The target was an ankyrin repeat domain-containing protein from Alphaproteobacteria.

Target sequence: MTHRIRLADRRAHETIAIEHGNQRYKVGLGRELRTDRTLGPIVEVFLNAQKVNSSLDVLANDGAILLSLALQYGCPPEIIRHAMKRNPDGSPASPLGVAANFLVENLPPTEADNV

Starting minibinder: SIRQRILFSNGDRAEVRFDPKENVFILSIVLPKSKIIWERPFDTMEEALAEVERYAKAKGLTAEYQ

Co-folded model of the target and the binder:
Amino acid sequence: MTHRIRLADRRAHETIAIEHGNQRYKVGLGRELRTDRTLGPIVEVFLNAQKVNSSLDVLANDGAILLSLALQYGCPPEIIRHAMKRNPDGSPASPLGVAANFLVENLPPTEADNV
Amino acid sequence: SIRQRILFSNGDRAEVRFDPKENVFILSIVLPKSKIIWERPFDTMEEALAEVERYAKAKGLTAEYQ
């Protein structure tokens, strides 16, 4: 296994409930805790649909796993966000796209400065 | 159990509750217009309330503690 970042058992994380396409999702964001107790970058993403084990939930789970692997292998979050599909009005086309926006946004509230 | 409720001047809401299982204070911020609920755990009540004040200041809101 190459240089993959592994989250510690004790870590800071955020949870965001969203609605996309008339479906509810829960986004989980896990940050690396540095040894000096400051918050590091987001290195883990969870995405669950409201109906457990539905086709939407399974795809959301796997998409979040791939997103997490990309982060843990060093993909810049801004590149991930820009790669996501968008609707013609510029909005995210999928709940993964919404989750990817949270990788780079200063959503309320964060310790990190704004972009 | 709920330890503090906050109403912001723009209609957003916050709630700090204690989770005895994890021994943390969970701050929830509800943005009803966006249909977003954001949550983050904190080790202390003071840290959670400081985050409420930071949120209010960053968005130019006043906070009504209930």

All structures and binding outcomes described here were predicted by computation, not measured.

## Round 1: Tryptophan 38

The binder was changed by L27I, W38M and E51D. Only Trp38, in its fourth strand, had steadily touched the target, hydrogen bonding to Glu14 and packing against Glu14, Ile16, Pro108 and Pro109. A large impairment of binding was predicted. No reliable pose emerged, possibly because methionine lacks the indole's breadth and hydrogen-bond donor.

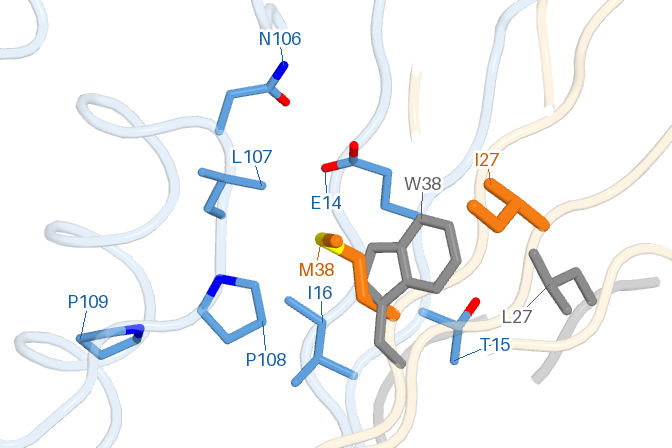
W38M and L27I near target Glu14, Ile16 and Pro108, with old side chains gray, new ones orange and target residues blue. The close-ups each come from a single predicted structure, whose polar contacts are dashed; a bond that most other predictions lack is treated as absent in the text.

## Round 2: The paired strand

I37V, E39Q and Y55V came next. Binder Ile37 and Glu39 had paired backbone to backbone with target Ala17 and Thr15, while helical Tyr55 rested on target Pro108. Against the baseline, still the starting design, the predicted hold was looser. The variant could not be placed confidently. Since backbone pairing can survive substitution, lost aromatic packing was one plausible cause.

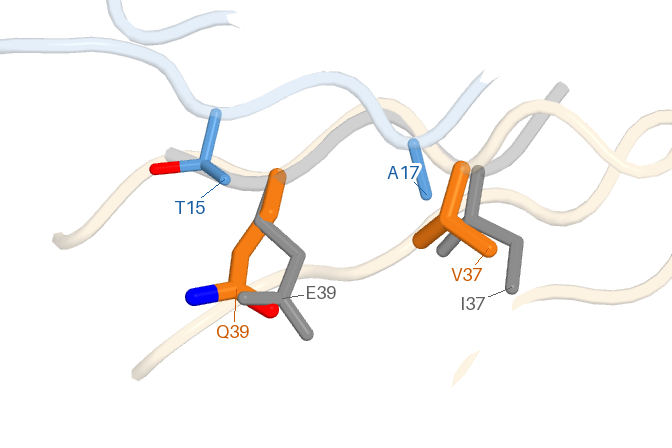
E39Q and I37V overlaid on the baseline pose, beside target Thr15 and Ala17.

## Round 3: Lysine 35

K35R and E39I altered the binder's salt bridge to target Glu19 and its residue paired with target Thr15. With both applied, modelled binding was greatly reduced, and no dependable pose remained. Arginine preserves the charge and isoleucine suits strands, so the contacts offered no clear explanation.

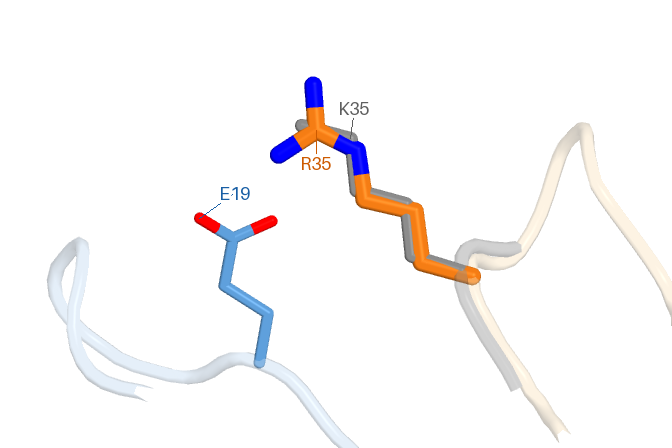
K35R overlaid on the baseline pose, near target Glu19.

## Round 4: Two valines

L31V and I37V shortened binder Leu31, which lay against target Pro108 from the third strand, and Ile37, opposite target Ala17. The computed result was severe impairment, without a trustworthy pose. Each change removed only one carbon, perhaps enough to loosen close packing.

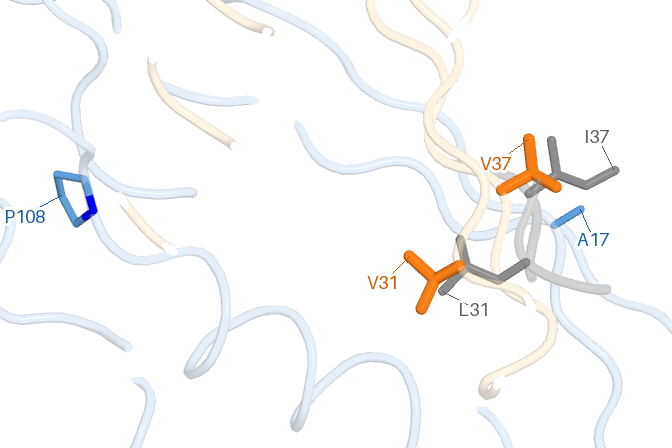
I37V and L31V with target Ala17 and Pro108.

## Round 5: Positions 31 and 40

L31V was next combined with R40Y, replacing binder residues that packed on target Pro108 and Glu14, respectively. The predicted grip was far looser than the baseline's, and the placement was uncertain. Losing a positive charge beside the target's glutamate may have contributed, although the valine could also have been responsible.

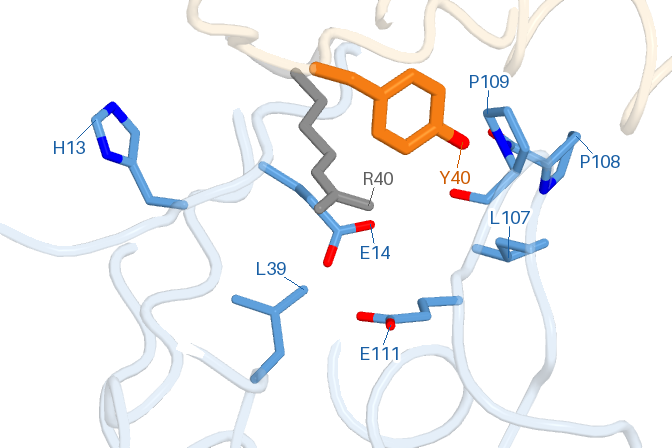
R40Y overlaid on the baseline pose, near target His13, Glu14 and Leu39.

## Round 6: Positions 29, 39 and 40

I29Q, E39Y and R40N replaced binder residues that had, in turn, grazed target Pro108, paired with Thr15 and packed on Glu14. Binding was expected to fall sharply. No convincing complex formed in the model, perhaps because asparagine lacks arginine's reach and charge, or because glutamine disturbed the binder's hydrophobic packing.

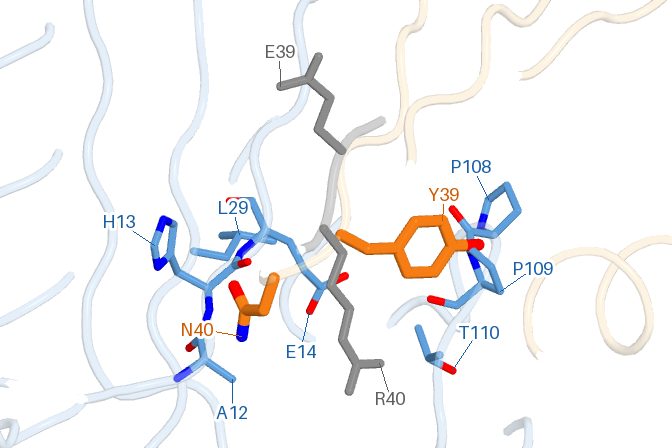
R40N and E39Y overlaid on the baseline pose, near target His13 and Glu14.

## Round 7: Positions 27 and 39

The binder received L27E and E39V. Its Leu27 had no steady target contact, whereas Glu39 bonded to the backbone of target Thr15. Impairment was predicted, and the pose was unresolved. A charge at hydrophobic position 27 might have unsettled the fold, but this was also another loss involving Glu39.

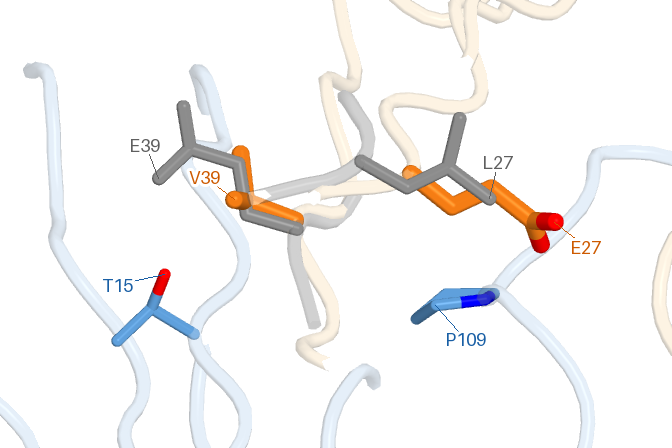
E39V and L27E with target Thr15 and Pro109.

## Round 8: Positions 39, 41 and 51

E39D, P41V and E51K affected the binder's pairing with target Thr15, a faint contact with target His13, and a helical site without steady contact. Relative to the baseline, the modelled hold was much looser, with no credible pose. Aspartate's poor strand propensity, or the loss of proline's rigidity, may have distorted the binding edge.

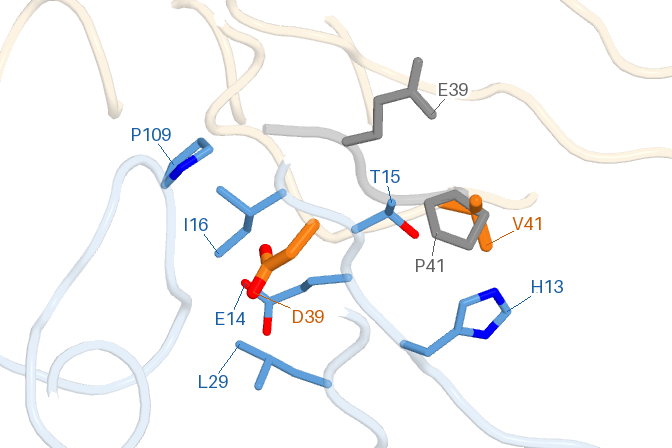
E39D and P41V overlaid on the baseline pose, near target His13 and Thr15.

## Round 9: Positions 3, 51 and 55

R3Q, E51M and Y55F were introduced together. Of the original binder residues, only Tyr55 steadily touched the target, at Pro108. Predicted binding was enhanced, and this variant became the baseline.

The pose shifted. Phe55 still packed on target Pro108, Met51 brushed target Asn106 and Leu107, and Gln3 made no steady contact. Binder Pro41 gained packing on target Ala12. A less polar helix face probably suited the target's leucine- and proline-bearing loop, though no change was isolated. The gain came despite binder Lys35 losing its salt bridge to target Glu19, and binder Lys35 and Arg40 approaching the like-charged target Arg24 and Arg31.

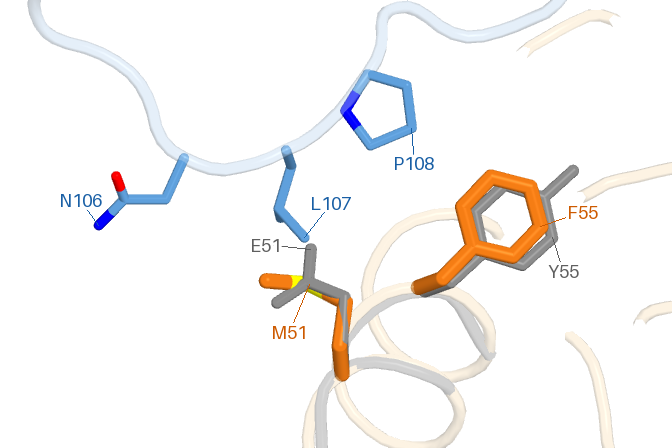
Y55F and E51M near target Asn106, Leu107 and Pro108, with the old binder overlaid on the new pose.

## Round 10: Positions 39, 43 and 54

The changes were E39L, D43Y and R54L. Binder Glu39 paired with target Thr15, and Arg54 packed on target Leu107. Asp43, in a binder loop, lay against target Thr38 and Leu39, hydrogen bonding to the latter's backbone. The prediction was a major impairment, with no reliable placement. A bulky tyrosine may have fitted poorly where aspartate made this compact polar contact.

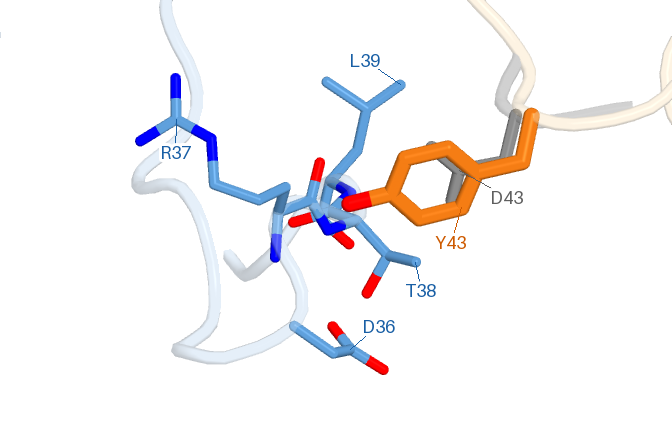
D43Y overlaid on the baseline pose, beside target Thr38 and Leu39.

## Round 11: Positions 4 and 58

Q4G altered a first-strand binder residue without steady target contact, and A58E a helical residue that just reached target Leu107. Compared with the baseline, the predicted hold was far firmer, and both changes were carried forward.

Glu58 now packed on target Leu107, as did binder Trp38. Binder Arg54 and Lys59 gained hydrogen bonds to the backbone of target Glu105 and Pro108, respectively, while binder Arg40 lost a salt bridge to target Glu14. Glutamate's longer aliphatic stem plausibly helped seat the helix on the target loop. Gly4 made no steady contact, but an indirect contribution could not be excluded.

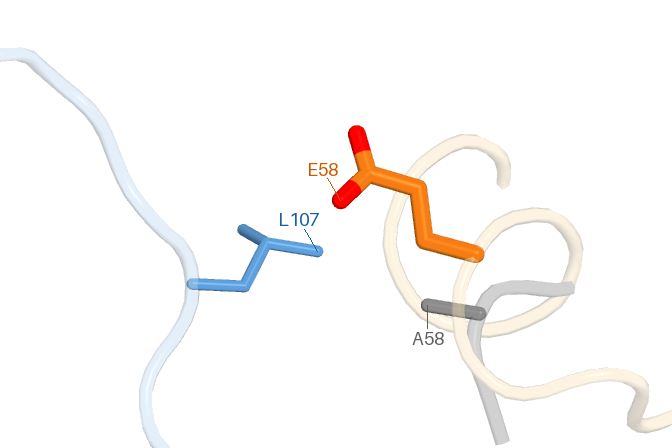
A58E beside target Leu107.

## Round 12: Three polar side chains

E39Q, D43A and R54K replaced binder residues that hydrogen bonded to the target backbone at Thr15, Leu39 and Glu105, respectively. Expected binding dropped steeply, and no pose was well supported. Alanine has no side-chain hydrogen bonding, and lysine lacks arginine's broad donor group, so two anchors may have weakened together.

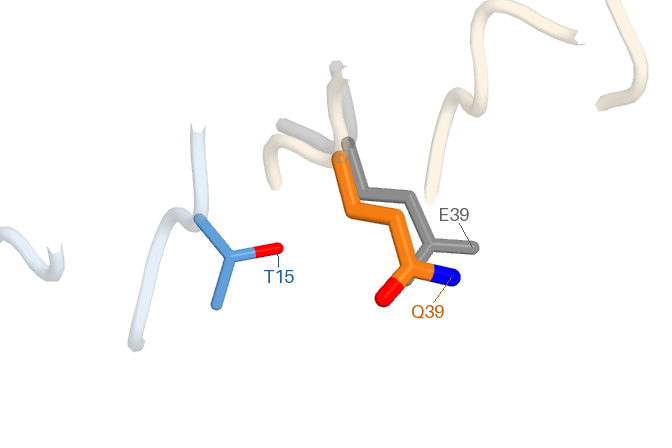
E39Q beside target Thr15.

## Round 13: Positions 31, 38 and 40

The binder was altered by L31H, W38F and R40N. Leu31 now only skimmed target Glu111, while Trp38 bonded to target Glu14 and packed on Ile16, Leu107 and Pro108. Arg40 packed on target Glu14 and formed a salt bridge with Glu105. A large impairment was computed, leaving the pose undetermined. Removing both the indole donor and the positive charge probably left these target glutamates poorly matched.

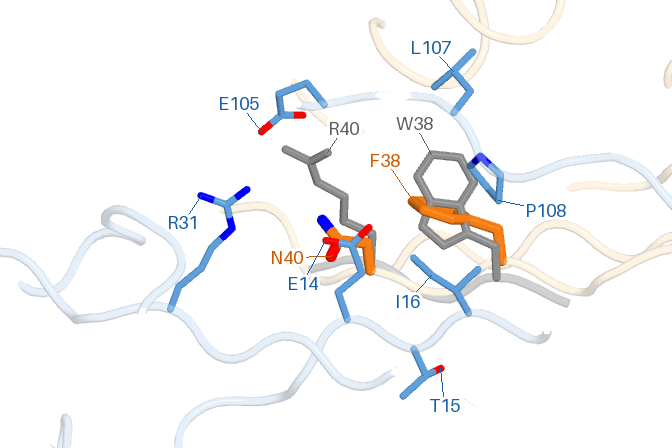
W38F and R40N overlaid on the baseline pose, near target Glu14, Ile16, Glu105 and Leu107.

## Round 14: Positions 23, 37 and 58

N23D, I37T and E58A followed. Binder Asn23 had no steady contact, Ile37 paired with and packed on target Ala17, and Glu58 covered target Leu107. The modelled hold was much looser than the baseline's.

In a shifted pose, Asp23 still lacked steady contact, Thr37 kept the backbone bond but lost the packing, and Ala58 scarcely reached target Leu107. Binder Glu22, Trp38 and Pro41 also lost their packing on target Arg11, Leu107 and Ala12, respectively. This agreed with a role for Glu58 without isolating it, and suggested that strand pairing alone was insufficient.

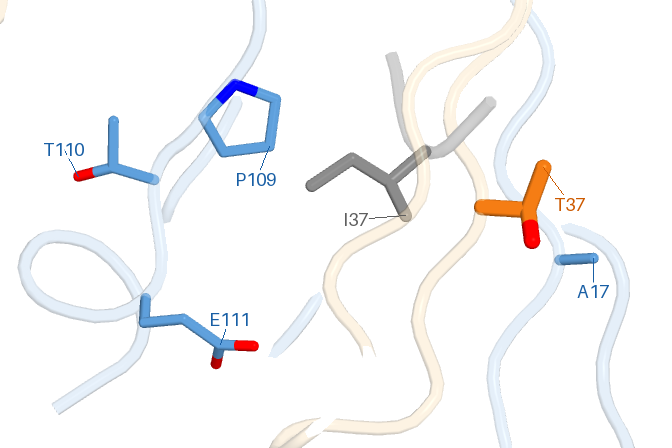
I37T with target Ala17, Pro109, Thr110 and Glu111.

## Round 15: Positions 40, 42 and 59

R40E, F42H and K59L replaced the binder's salt bridge to target Glu105, a slight contact with target Leu39, and a lysine engaging target Pro108, Thr110 and Asp113. Predicted binding was greatly reduced, and the complex could not be modelled confidently. Reversing one positive charge and removing another probably conflicted with this acidic surface.

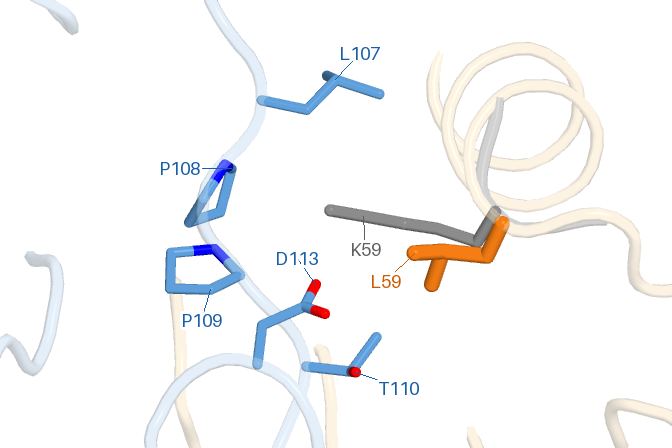
K59L overlaid on the baseline pose, near target Pro108, Thr110 and Asp113.

## Round 16: Positions 22, 31 and 40

E22D, L31K and R40Y changed binder residues that had, in turn, packed on target Arg11, grazed Glu111, and engaged Glu14 and Glu105. Severe impairment was forecast, with no dependable pose. As in every replacement of Arg40, its lost charge was a candidate cause, though aspartate's shorter reach might also have mattered.

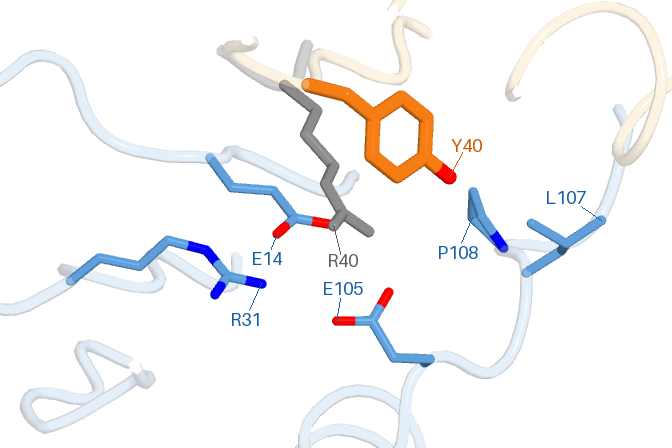
R40Y overlaid on the baseline pose, near target Glu14, Arg31 and Glu105.

## Round 17: Positions 34, 38 and 43

S34T, W38Y and D43G were tested together. Binder Ser34 lacked steady contact, Trp38 linked target Glu14 and Ile16 with Leu107 and Pro108, and Asp43 held target Thr38 and Leu39. The computed grip was far looser than the baseline's, and the placement unreliable. Tyrosine may not have reproduced the indole's shape, while glycine removed the loop's side-chain contacts.

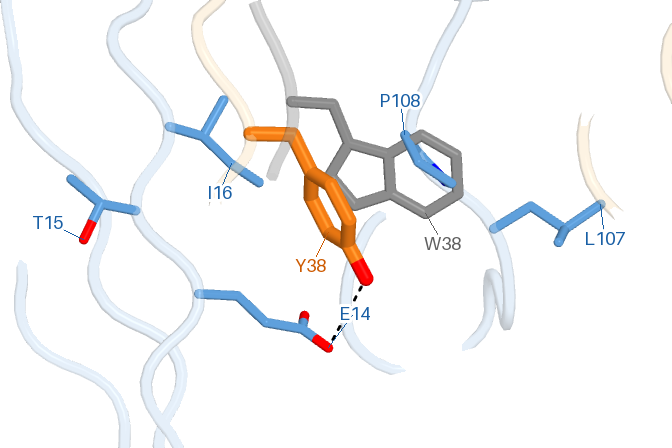
W38Y near target Glu14, Ile16, Leu107 and Pro108.

## Round 18: Positions 12 and 31

D12N and L31F altered binder residues that only lightly touched target Thr110 and Glu111, respectively. Binding was predicted to fall sharply, with no credible pose. Such faint contacts did not explain the loss.

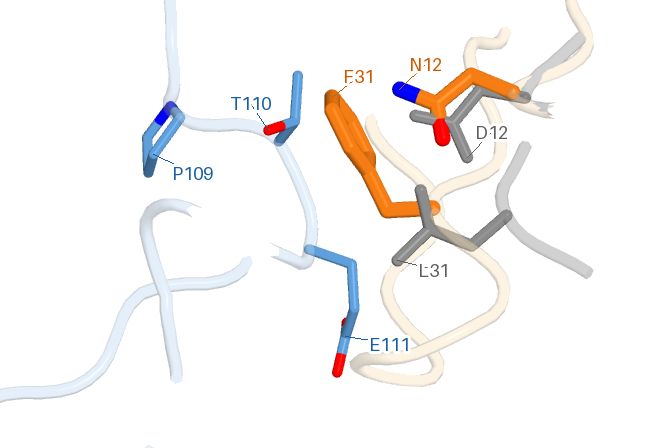
L31F and D12N overlaid on the baseline pose, near target Thr110 and Glu111.

## What the predictions favored

The best design came from round 11 and carried R3Q, Q4G, E51M, Y55F and A58E. It had a confidently modelled interface and was predicted to bind far better than the starting design.

Final sequence: SIQGRILFSNGDRAEVRFDPKENVFILSIVLPKSKIIWERPFDTMEEALAMVERFAKEKGLTAEYQ

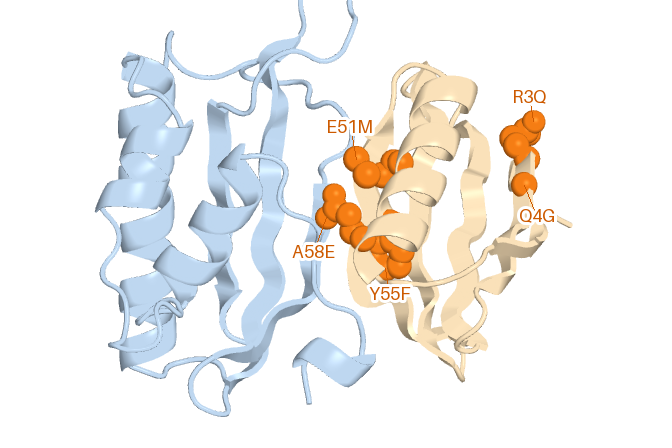
The final complex, with the target pale blue, the binder pale orange and side chains differing from the start as orange spheres.

The predictions favored a binder strand paired with target Thr15 and Ala17, with isoleucine at 37, glutamate at 39 and a tryptophan at 38 spanning target Glu14, Ile16, Leu107 and Pro108. Nearby, binder Arg40 matched target Glu105, Pro41 covered target Ala12 to Glu14, and Asp43 bonded to the backbone of target Leu39. Binder Glu22 added packing on target Arg11.

On the binder helix, they favored an aromatic ring at 55 and a long side chain at 58 against target Leu107. Long basic residues at 54 and 59 bonded to the target loop's backbone, the latter also reaching target Asp113.

Because changes were always combined, individual preferences remained inferences. The models argued against shrinking Ile37 or Trp38, removing positive charge facing the target's acidic residues, and replacing binder Leu31, Glu39 or Asp43, even where a substitution looked conservative.